Scientist: The target is the RelE/StbE replicon stabilization toxin: MATYTIDFKASVEKDLRKVPKDRLPVILEKIEELAEVPLPSDSKKLSGAEHLYRVRVGDYRIIYEVVNKTNTVTIFYVRNRRSAYRGL

The starting nanobody, numbered sequentially along its chain, is: QLQLVESGGGLVQAGGSLRLSCTASGRAPMMGWFRQGPGKEREFVALISRRGSIKYYADSVKGRFTISRDNAKNTLYLQMNSLKSEDTAVYYCAAWLNMRGVDYHEEYWGKGTRVTVSS

Here is the predicted structure of the unmutated complex.
Amino acid sequence: MATYTIDFKASVEKDLRKVPKDRLPVILEKIEELAEVPLPSDSKKLSGAEHLYRVRVGDYRIIYEVVNKTNTVTIFYVRNRRSAYRGL
Amino acid sequence: QLQLVESGGGLVQAGGSLRLSCTASGRAPMMGWFRQGPGKEREFVALISRRGSIKYYADSVKGRFTISRDNAKNTLYLQMNSLKSEDTAVYYCAAWLNMRGVDYHEEYWGKGTRVTVSS
């Protein structure tokens, strides 16, 4: 039983500033849950993007990587569903 | 049902420090601080996750304020250092309770504690 470390890519700070403040609590709680269960039943592997996954929180998608060797979940993006996969 | 009671507000000199507390009547997953300054809309200050592993701050307070929690006491804290006159506001404790299978459904707010920062 391993608890993963959560790491944020630098771009995530900018993503979180765009999130309405009433949605931030739900998004951050979902991210913390990934430390305990990195691949929950609602996660999906992104085709065409090796080792990237996404989970949903309302209209938002959390795009992340799981690195089992270092027990790390790295958050890449927090985006509205309409733009979630741009540049991937 | 969840009650939130803030304390620790008061008058403090610029450059000084103050620690706010918020005692919750039960367990709350996400908790945070908001504030409302004179003539302004309520603004976000800081959020902390259930286990305290994720903390998120407004740019205006980053590096000066520290959010923390003691889950054994159901208490949320805000350590405010290097206070400025711009930090003068009523500070509100907030909590969000998840319901399984849904987004945050319930949000709870305290009545606030006043912080006044003098020159």
């Amino acid at each position: 039983m391993a608890t993963y470390t959560i790491d944020f890519k630098a771009s995530v700070e900018k993503d979180l500033r765009k999130v309405p403040k009433d949605r931030l609590p739900v998004i951050l709680e979902k991210i913390e849950e990934l430390a305990e269960v990195p691949l929950p039943s609602d996660s999906k592997k992104l085709s065409g993007a090796e080792h990237l996954y996404r989970v949903r929180v309302g209209d938002y998608r959390i795009i992340y990587e799981v690195v089992n060797k270092t027990n790390t979940v790295t958050i890449f993006y927090v985006r509205n569903r309409r733009s979630a996969y741009r540049g991937l | 049902q969840l009650q939130l009671v803030e304390s620790g507000g008061g008058l403090v000199q610029a450059g000084g420090s103050l620690r706010l507390s918020c005692t919750a009547s039960g367990r709350a997953p996400m908790m945070g601080w908001f504030r409302q300054g004179p003539g302004k809309e309520r603004e976000f200050v800081a959020l902390i996750s259930r286990r305290g592993s994720i903390k998120y701050y407004a740019d205006s307070v980053k590096g000066r304020f520290t959010i923390s929690r003691d889950n054994a006491k159901n208490t949320l804290y805000l350590q405010m250092n290097s206070l400025k006159s711009e930090d003068t506001a009523v500070y509100y404790c907030a909590a969000w309770l998840n319901m399984r299978g849904v987004d945050y459904h319930e949000e709870y707010w305290g009545k606030g504690t006043r912080v006044t920062v003098s020159s």

Colleague: The structures and binding effects here, however plausible, are computed rather than measured.

Scientist: What does L47N/S49H/D103E do to the binder?

Colleague: It is expected to hurt badly. Originally, binder Leu47 rests against target Leu24, Pro25 and Leu28, while Ser49, in CDR2, hydrogen-bonds to target Glu32. Asp103, in CDR3, only grazes the toxin. The new design has no reliable pose, so lost hydrophobic packing and crowding are only possible explanations.

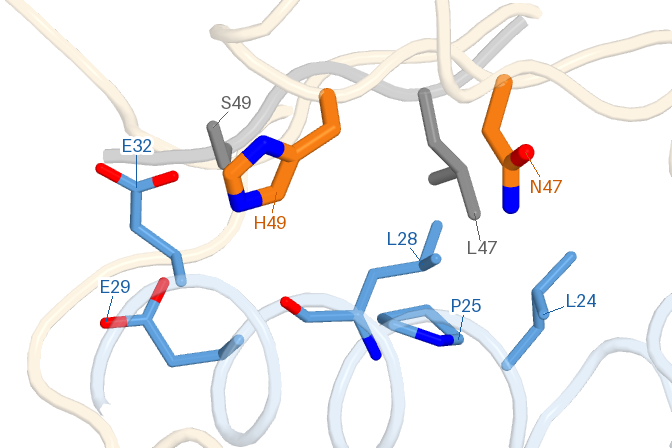
L47N/S49H near target Leu24, Pro25, Leu28 and Glu32, with old side chains gray, new ones orange and target residues blue. Each close-up shows one of several predicted models, with close polar atoms joined by dashes; only those that persist from model to model count as bonds in the text.

Scientist: From the start again, what about S49Y/N98K?

Colleague: That pair is also expected to hurt greatly. Binder Asn98 had no lasting contact to lose, whereas tyrosine replaces the small serine bonded to target Glu32. The ring may not fit, though the model cannot place this binder with confidence.

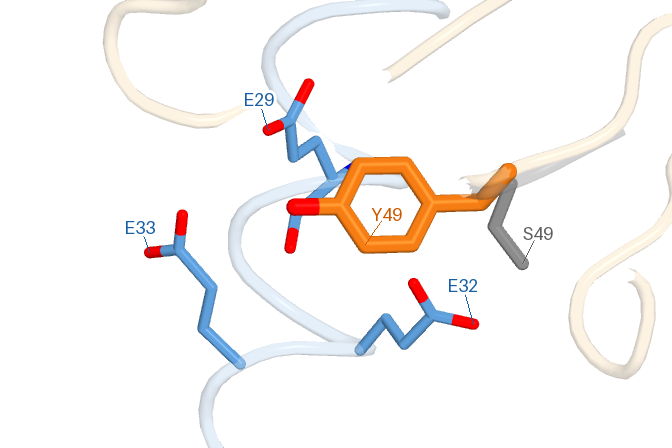
S49Y laid onto the earlier pose, beside target Glu29, Glu32 and Glu33.

Scientist: And I54M/Y104R?

Colleague: Expect it to hurt severely. In CDR2, Met54 touches the same target residues as isoleucine did: Phe8, Leu28, Ile31 and Glu32. Binder position 104 has no steady partner before or after. The contacts don't explain this loss.

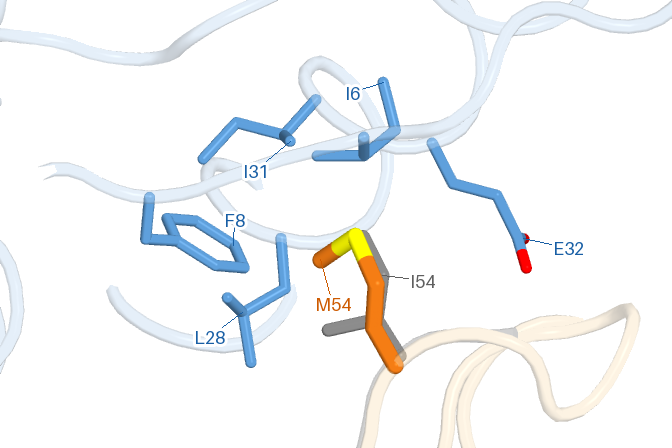
I54M among target Phe8, Leu28, Ile31 and Glu32.

Scientist: How does S49D/D103W fare?

Colleague: It is expected to hurt a great deal, and no dependable pose emerges. Aspartate would put a negative charge where serine bonded to target Glu32, which suggests repulsion. But tryptophan also adds bulk where binder Asp103 brushed target Arg23 and Gly58, so either could be responsible.

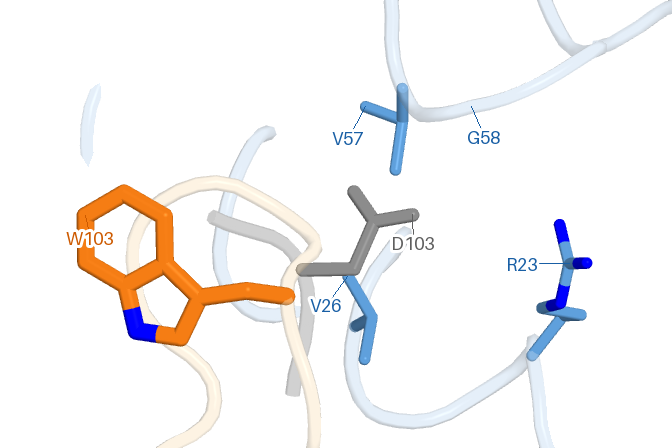
D103W near target Arg23, Val26, Val57 and Gly58.

Scientist: What about W96Y/H105A, both in CDR3?

Colleague: This is expected to help, and the design becomes the incumbent. Tyr96 keeps tryptophan's contact with target Pro25, and Ala105 grazes target Val26, where histidine had no steady partner. The unchanged binder Tyr104 now lies against target Asp22 and Arg23. Smaller side chains may let the loop settle closer, though neither substitution can be credited alone.

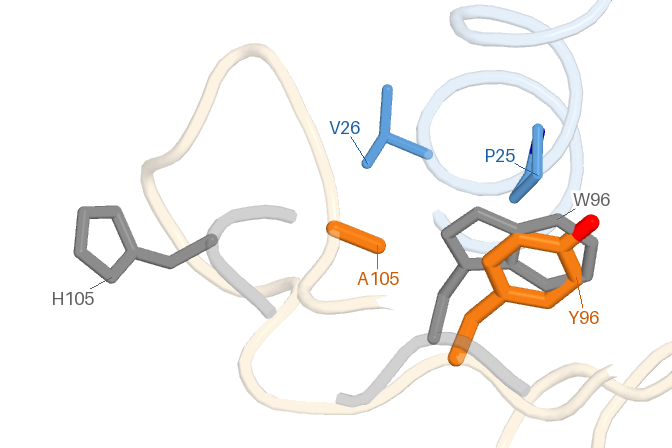
W96Y/H105A beside target Pro25 and Val26.

Scientist: With those carried forward, what does P29N/Y56W/D103R do?

Colleague: The trio is expected to hurt. Asn29, in CDR1, gains a hydrogen bond to target Glu29, and Arg103 trades a backbone bond to target Arg23 for contact with Gly58. Binder Tyr56 covered target Leu16, Leu24 and Leu28, but tryptophan meets Glu13 and Leu16 instead. Binder Met30, Phe44 and Leu47 lose contacts too, so poorer coverage of the leucine patch is a plausible cost.

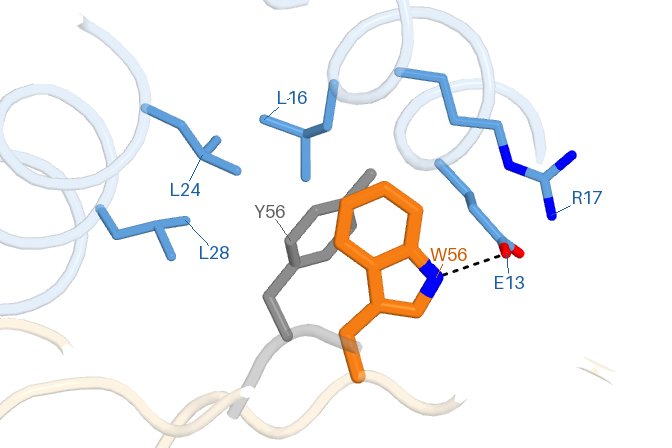
Y56W with target Glu13, Leu16, Leu24 and Leu28.

Scientist: And R50S/N98R?

Colleague: Together they are expected to hurt. In CDR2, Ser50 gives up arginine's salt bridges to target Glu29 and Glu36, but hydrogen-bonds to Glu29 and keeps the backbone bond to Glu32. Binder Arg98 gains a salt bridge to target Glu33, while Tyr104 leaves target Asp22. I can't separate the two effects.

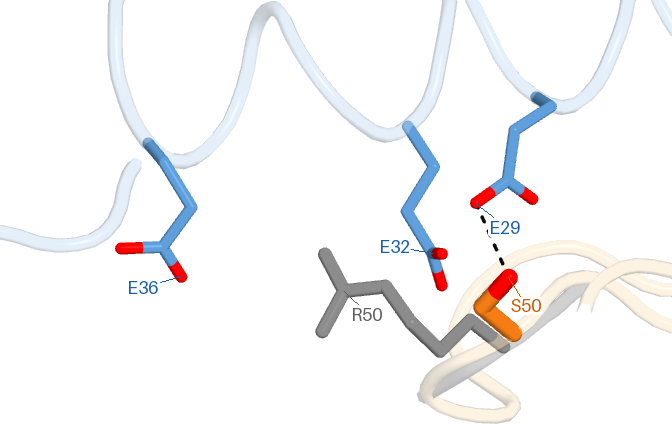
R50S beside target Glu29, Glu32 and Glu36.

Scientist: What comes of P29H/M99R?

Colleague: The prediction is that it hurts. Binder His29 makes fuller contact with target Glu29 than proline did. However, Met99 in CDR3 lay across target Pro25, Val26 and Glu29, and arginine finds no stable contact. A charged tip probably suits that partly nonpolar stretch of helix less well.

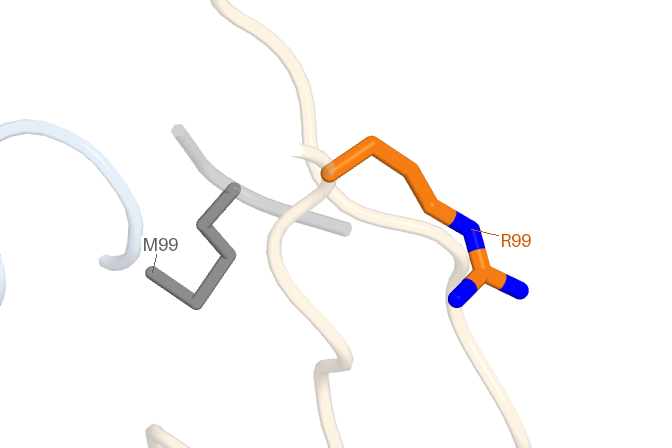
M99R, with the old binder laid onto the new pose.

Scientist: How about R51T/I54L/Y104F?

Colleague: That is expected to hurt as well. In CDR2, Thr51 hydrogen-bonds to target Glu32 but lacks arginine's salt bridge to Glu36. Binder Leu54 picks up target Ile6 while losing Phe8 and Leu28, and Phe104 keeps target Arg23 but not Asp22. Isoleucine's shape may matter, although all three substitutions give something up.

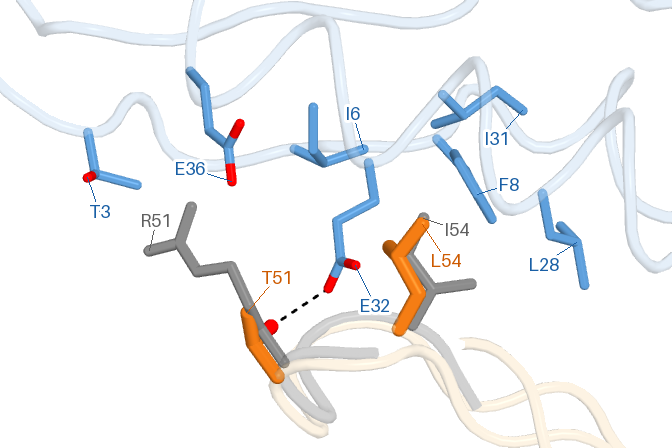
R51T/I54L with target Ile6, Phe8, Leu28, Glu32 and Glu36.

Scientist: And M30F/R51N?

Colleague: It is expected to hurt sharply. Met30, in CDR1, fitted against target Pro25, Leu28 and Glu29, and binder Arg51 engaged target Glu32 and Glu36. A rigid ring might clash where flexible methionine fits, but without a trustworthy pose that is conjecture.

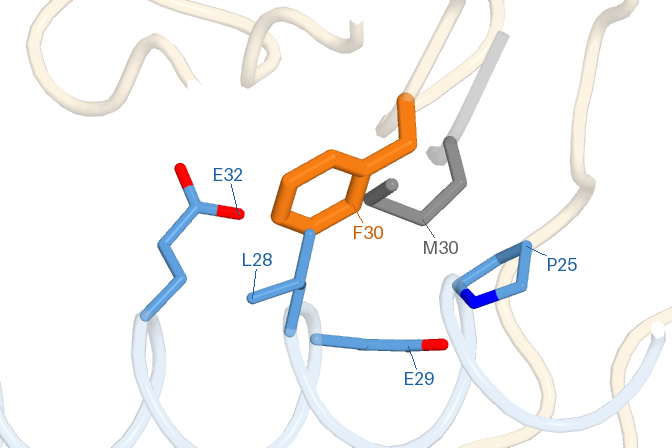
M30F near target Pro25, Leu28, Glu29 and Glu32.

Scientist: What does S53R/Y104D do?

Colleague: Expect this one to hurt heavily. In CDR2, Arg53 replaces serine's side-chain hydrogen bond to target Glu32 with salt bridges to Glu32 and Glu36. Meanwhile binder Asp104 loses tyrosine's hold on target Asp22 and Arg23, and the bond from binder Asp103 to Arg23 disappears. Perhaps an acid near Asp22 displaces CDR3, outweighing the new salt bridges.

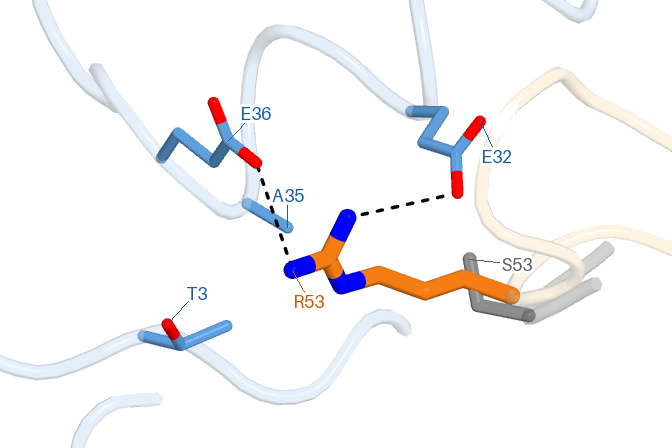
S53R beside target Glu32, Ala35 and Glu36.

Scientist: And P29T/S53G?

Colleague: Those are expected to hurt. Binder Thr29 makes fuller contact with target Glu29, while Gly53 keeps only the backbone bond to target Glu32. Binder Ile54 shifts from target Ile31 to Ile6, and Tyr104 loses its packing. Glycine may leave CDR2 too flexible.

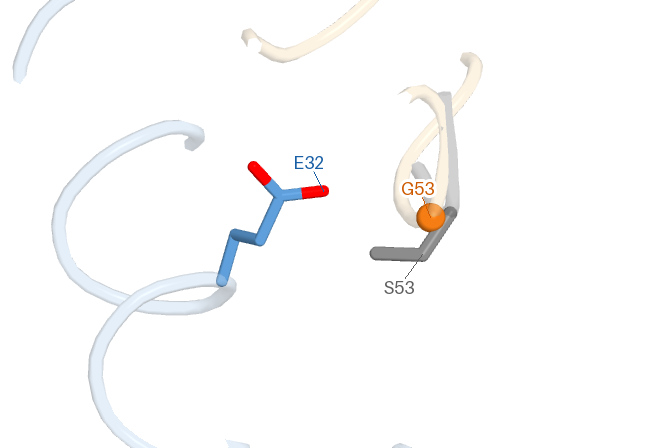
S53G next to target Glu32.

Scientist: What about S49K/Y56N?

Colleague: It is expected to hurt drastically, leaving no credible pose. Lysine could in principle pair with target Glu32, but may be too long for serine's place. Asparagine also removes the binder ring that covered target Leu16, Leu24 and Leu28.

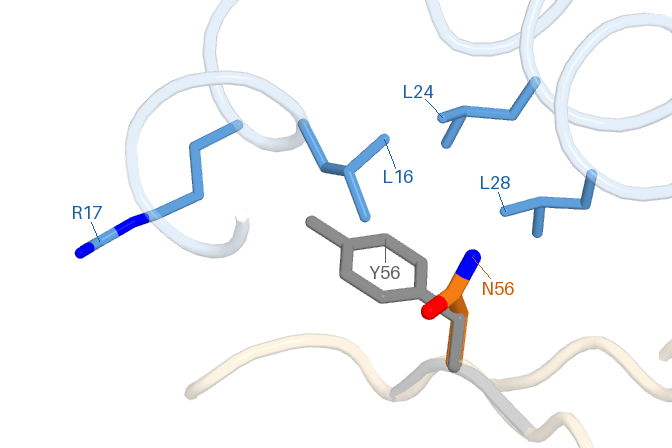
Y56N laid onto the earlier pose, near target Leu16, Leu24 and Leu28.

Scientist: How does S49T/R50S/S53L fare?

Colleague: This design is expected to help, and it takes over as the incumbent. Binder Thr49 keeps the hydrogen bond to target Glu32 and adds contact with Leu28, plausibly through its extra methyl group. Ser50 again exchanges salt bridges for hydrogen bonds to target Glu29. Leu53 swaps serine's side-chain bond for packing against Glu32, retaining the backbone bond, and binder Gly52 adds another. Binder Met30 and Ile54 lose some packing. Since R50S also appeared in a losing design, the gain can only be assigned to the combination.

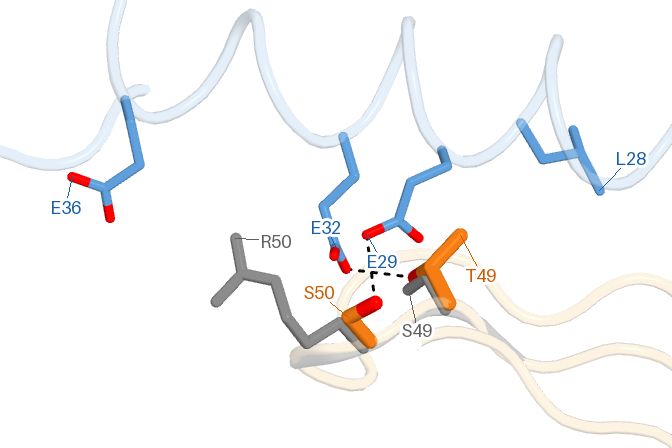
S49T/R50S with target Leu28, Glu29, Glu32 and Glu36.

Scientist: Building on that, what about R51L/V102S/Y104T?

Colleague: It is expected to make little difference, so the incumbent stays. Binder Leu51 preserves arginine's backbone bond to target Glu32 and its packing against Glu32 and Glu36, suggesting the charge is dispensable here. In CDR3, Ser102 remains peripheral, like valine. Thr104 leaves target Asp22 and Arg23 and just skims Val26, while binder Asp103 gains contact with target Gly58.

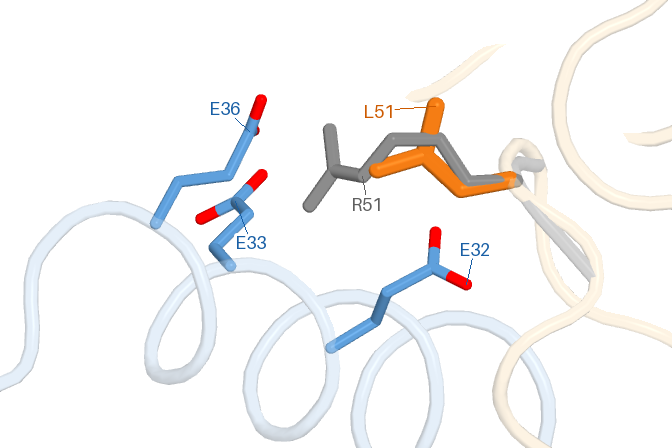
R51L beside target Glu32, Glu33 and Glu36.

Scientist: And G52A/N98R?

Colleague: The pair is expected to hurt. Binder Ala52 retains glycine's backbone bond to target Glu32. Arg98, unlike asparagine, reaches target Val26 and forms a salt bridge with Glu33, but neighbouring Met99 loses target Pro25, Val26 and Glu29. That packing may be worth more than the new charge pair.

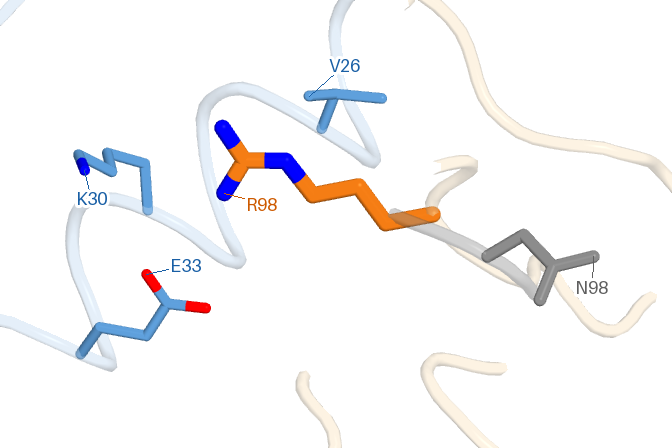
N98R near target Val26, Lys30 and Glu33.

Scientist: Which design is best overall?

Colleague: The one carrying S49T/R50S/S53L/W96Y/H105A. It is predicted to be far better than the start, with a confidently modelled interface: QLQLVESGGGLVQAGGSLRLSCTASGRAPMMGWFRQGPGKEREFVALITSRGLIKYYADSVKGRFTISRDNAKNTLYLQMNSLKSEDTAVYYCAAYLNMRGVDYAEEYWGKGTRVTVSS

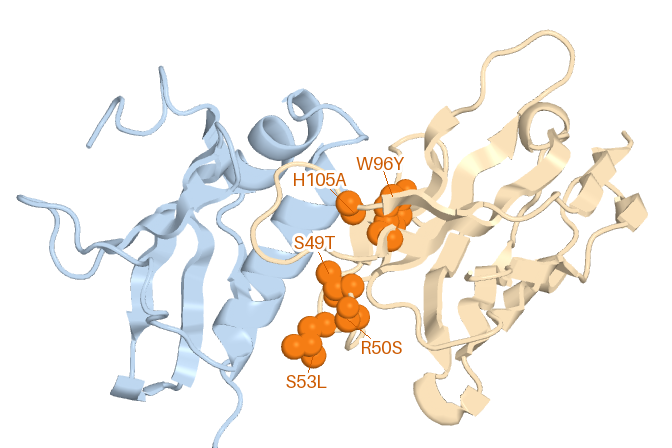
The final complex, with the target pale blue, the binder pale orange and substituted side chains as orange spheres.

Scientist: So what does this target want from a binder?

Colleague: The predictions favor a CDR2 wrapped around target Glu32, with backbone hydrogen bonds from binder positions 50 to 53 and a small hydroxyl side chain at 49. Threonine there does best alongside Ser50 and Leu53. They also favor hydrophobic cover from binder Met30, Leu47, Ile54, Tyr56, Tyr96 and Met99 over the target surface formed by Phe8, Leu16, Leu24, Pro25, Val26, Leu28 and Ile31, with a small Ala105 accompanying Tyr96. At the edge, binder Asp59 and Lys62 pair with target Arg17 and Glu13, though neither is varied.

Because the substitutions come in groups, the warnings are tentative. The predictions argue against bulk or charge at binder position 49, charge at 104, and replacing Met30, Ile54, Tyr56 or Met99. The target's acidic helix invites arginines, but the designs that gain salt bridges that way lose packing elsewhere and are predicted to fare worse.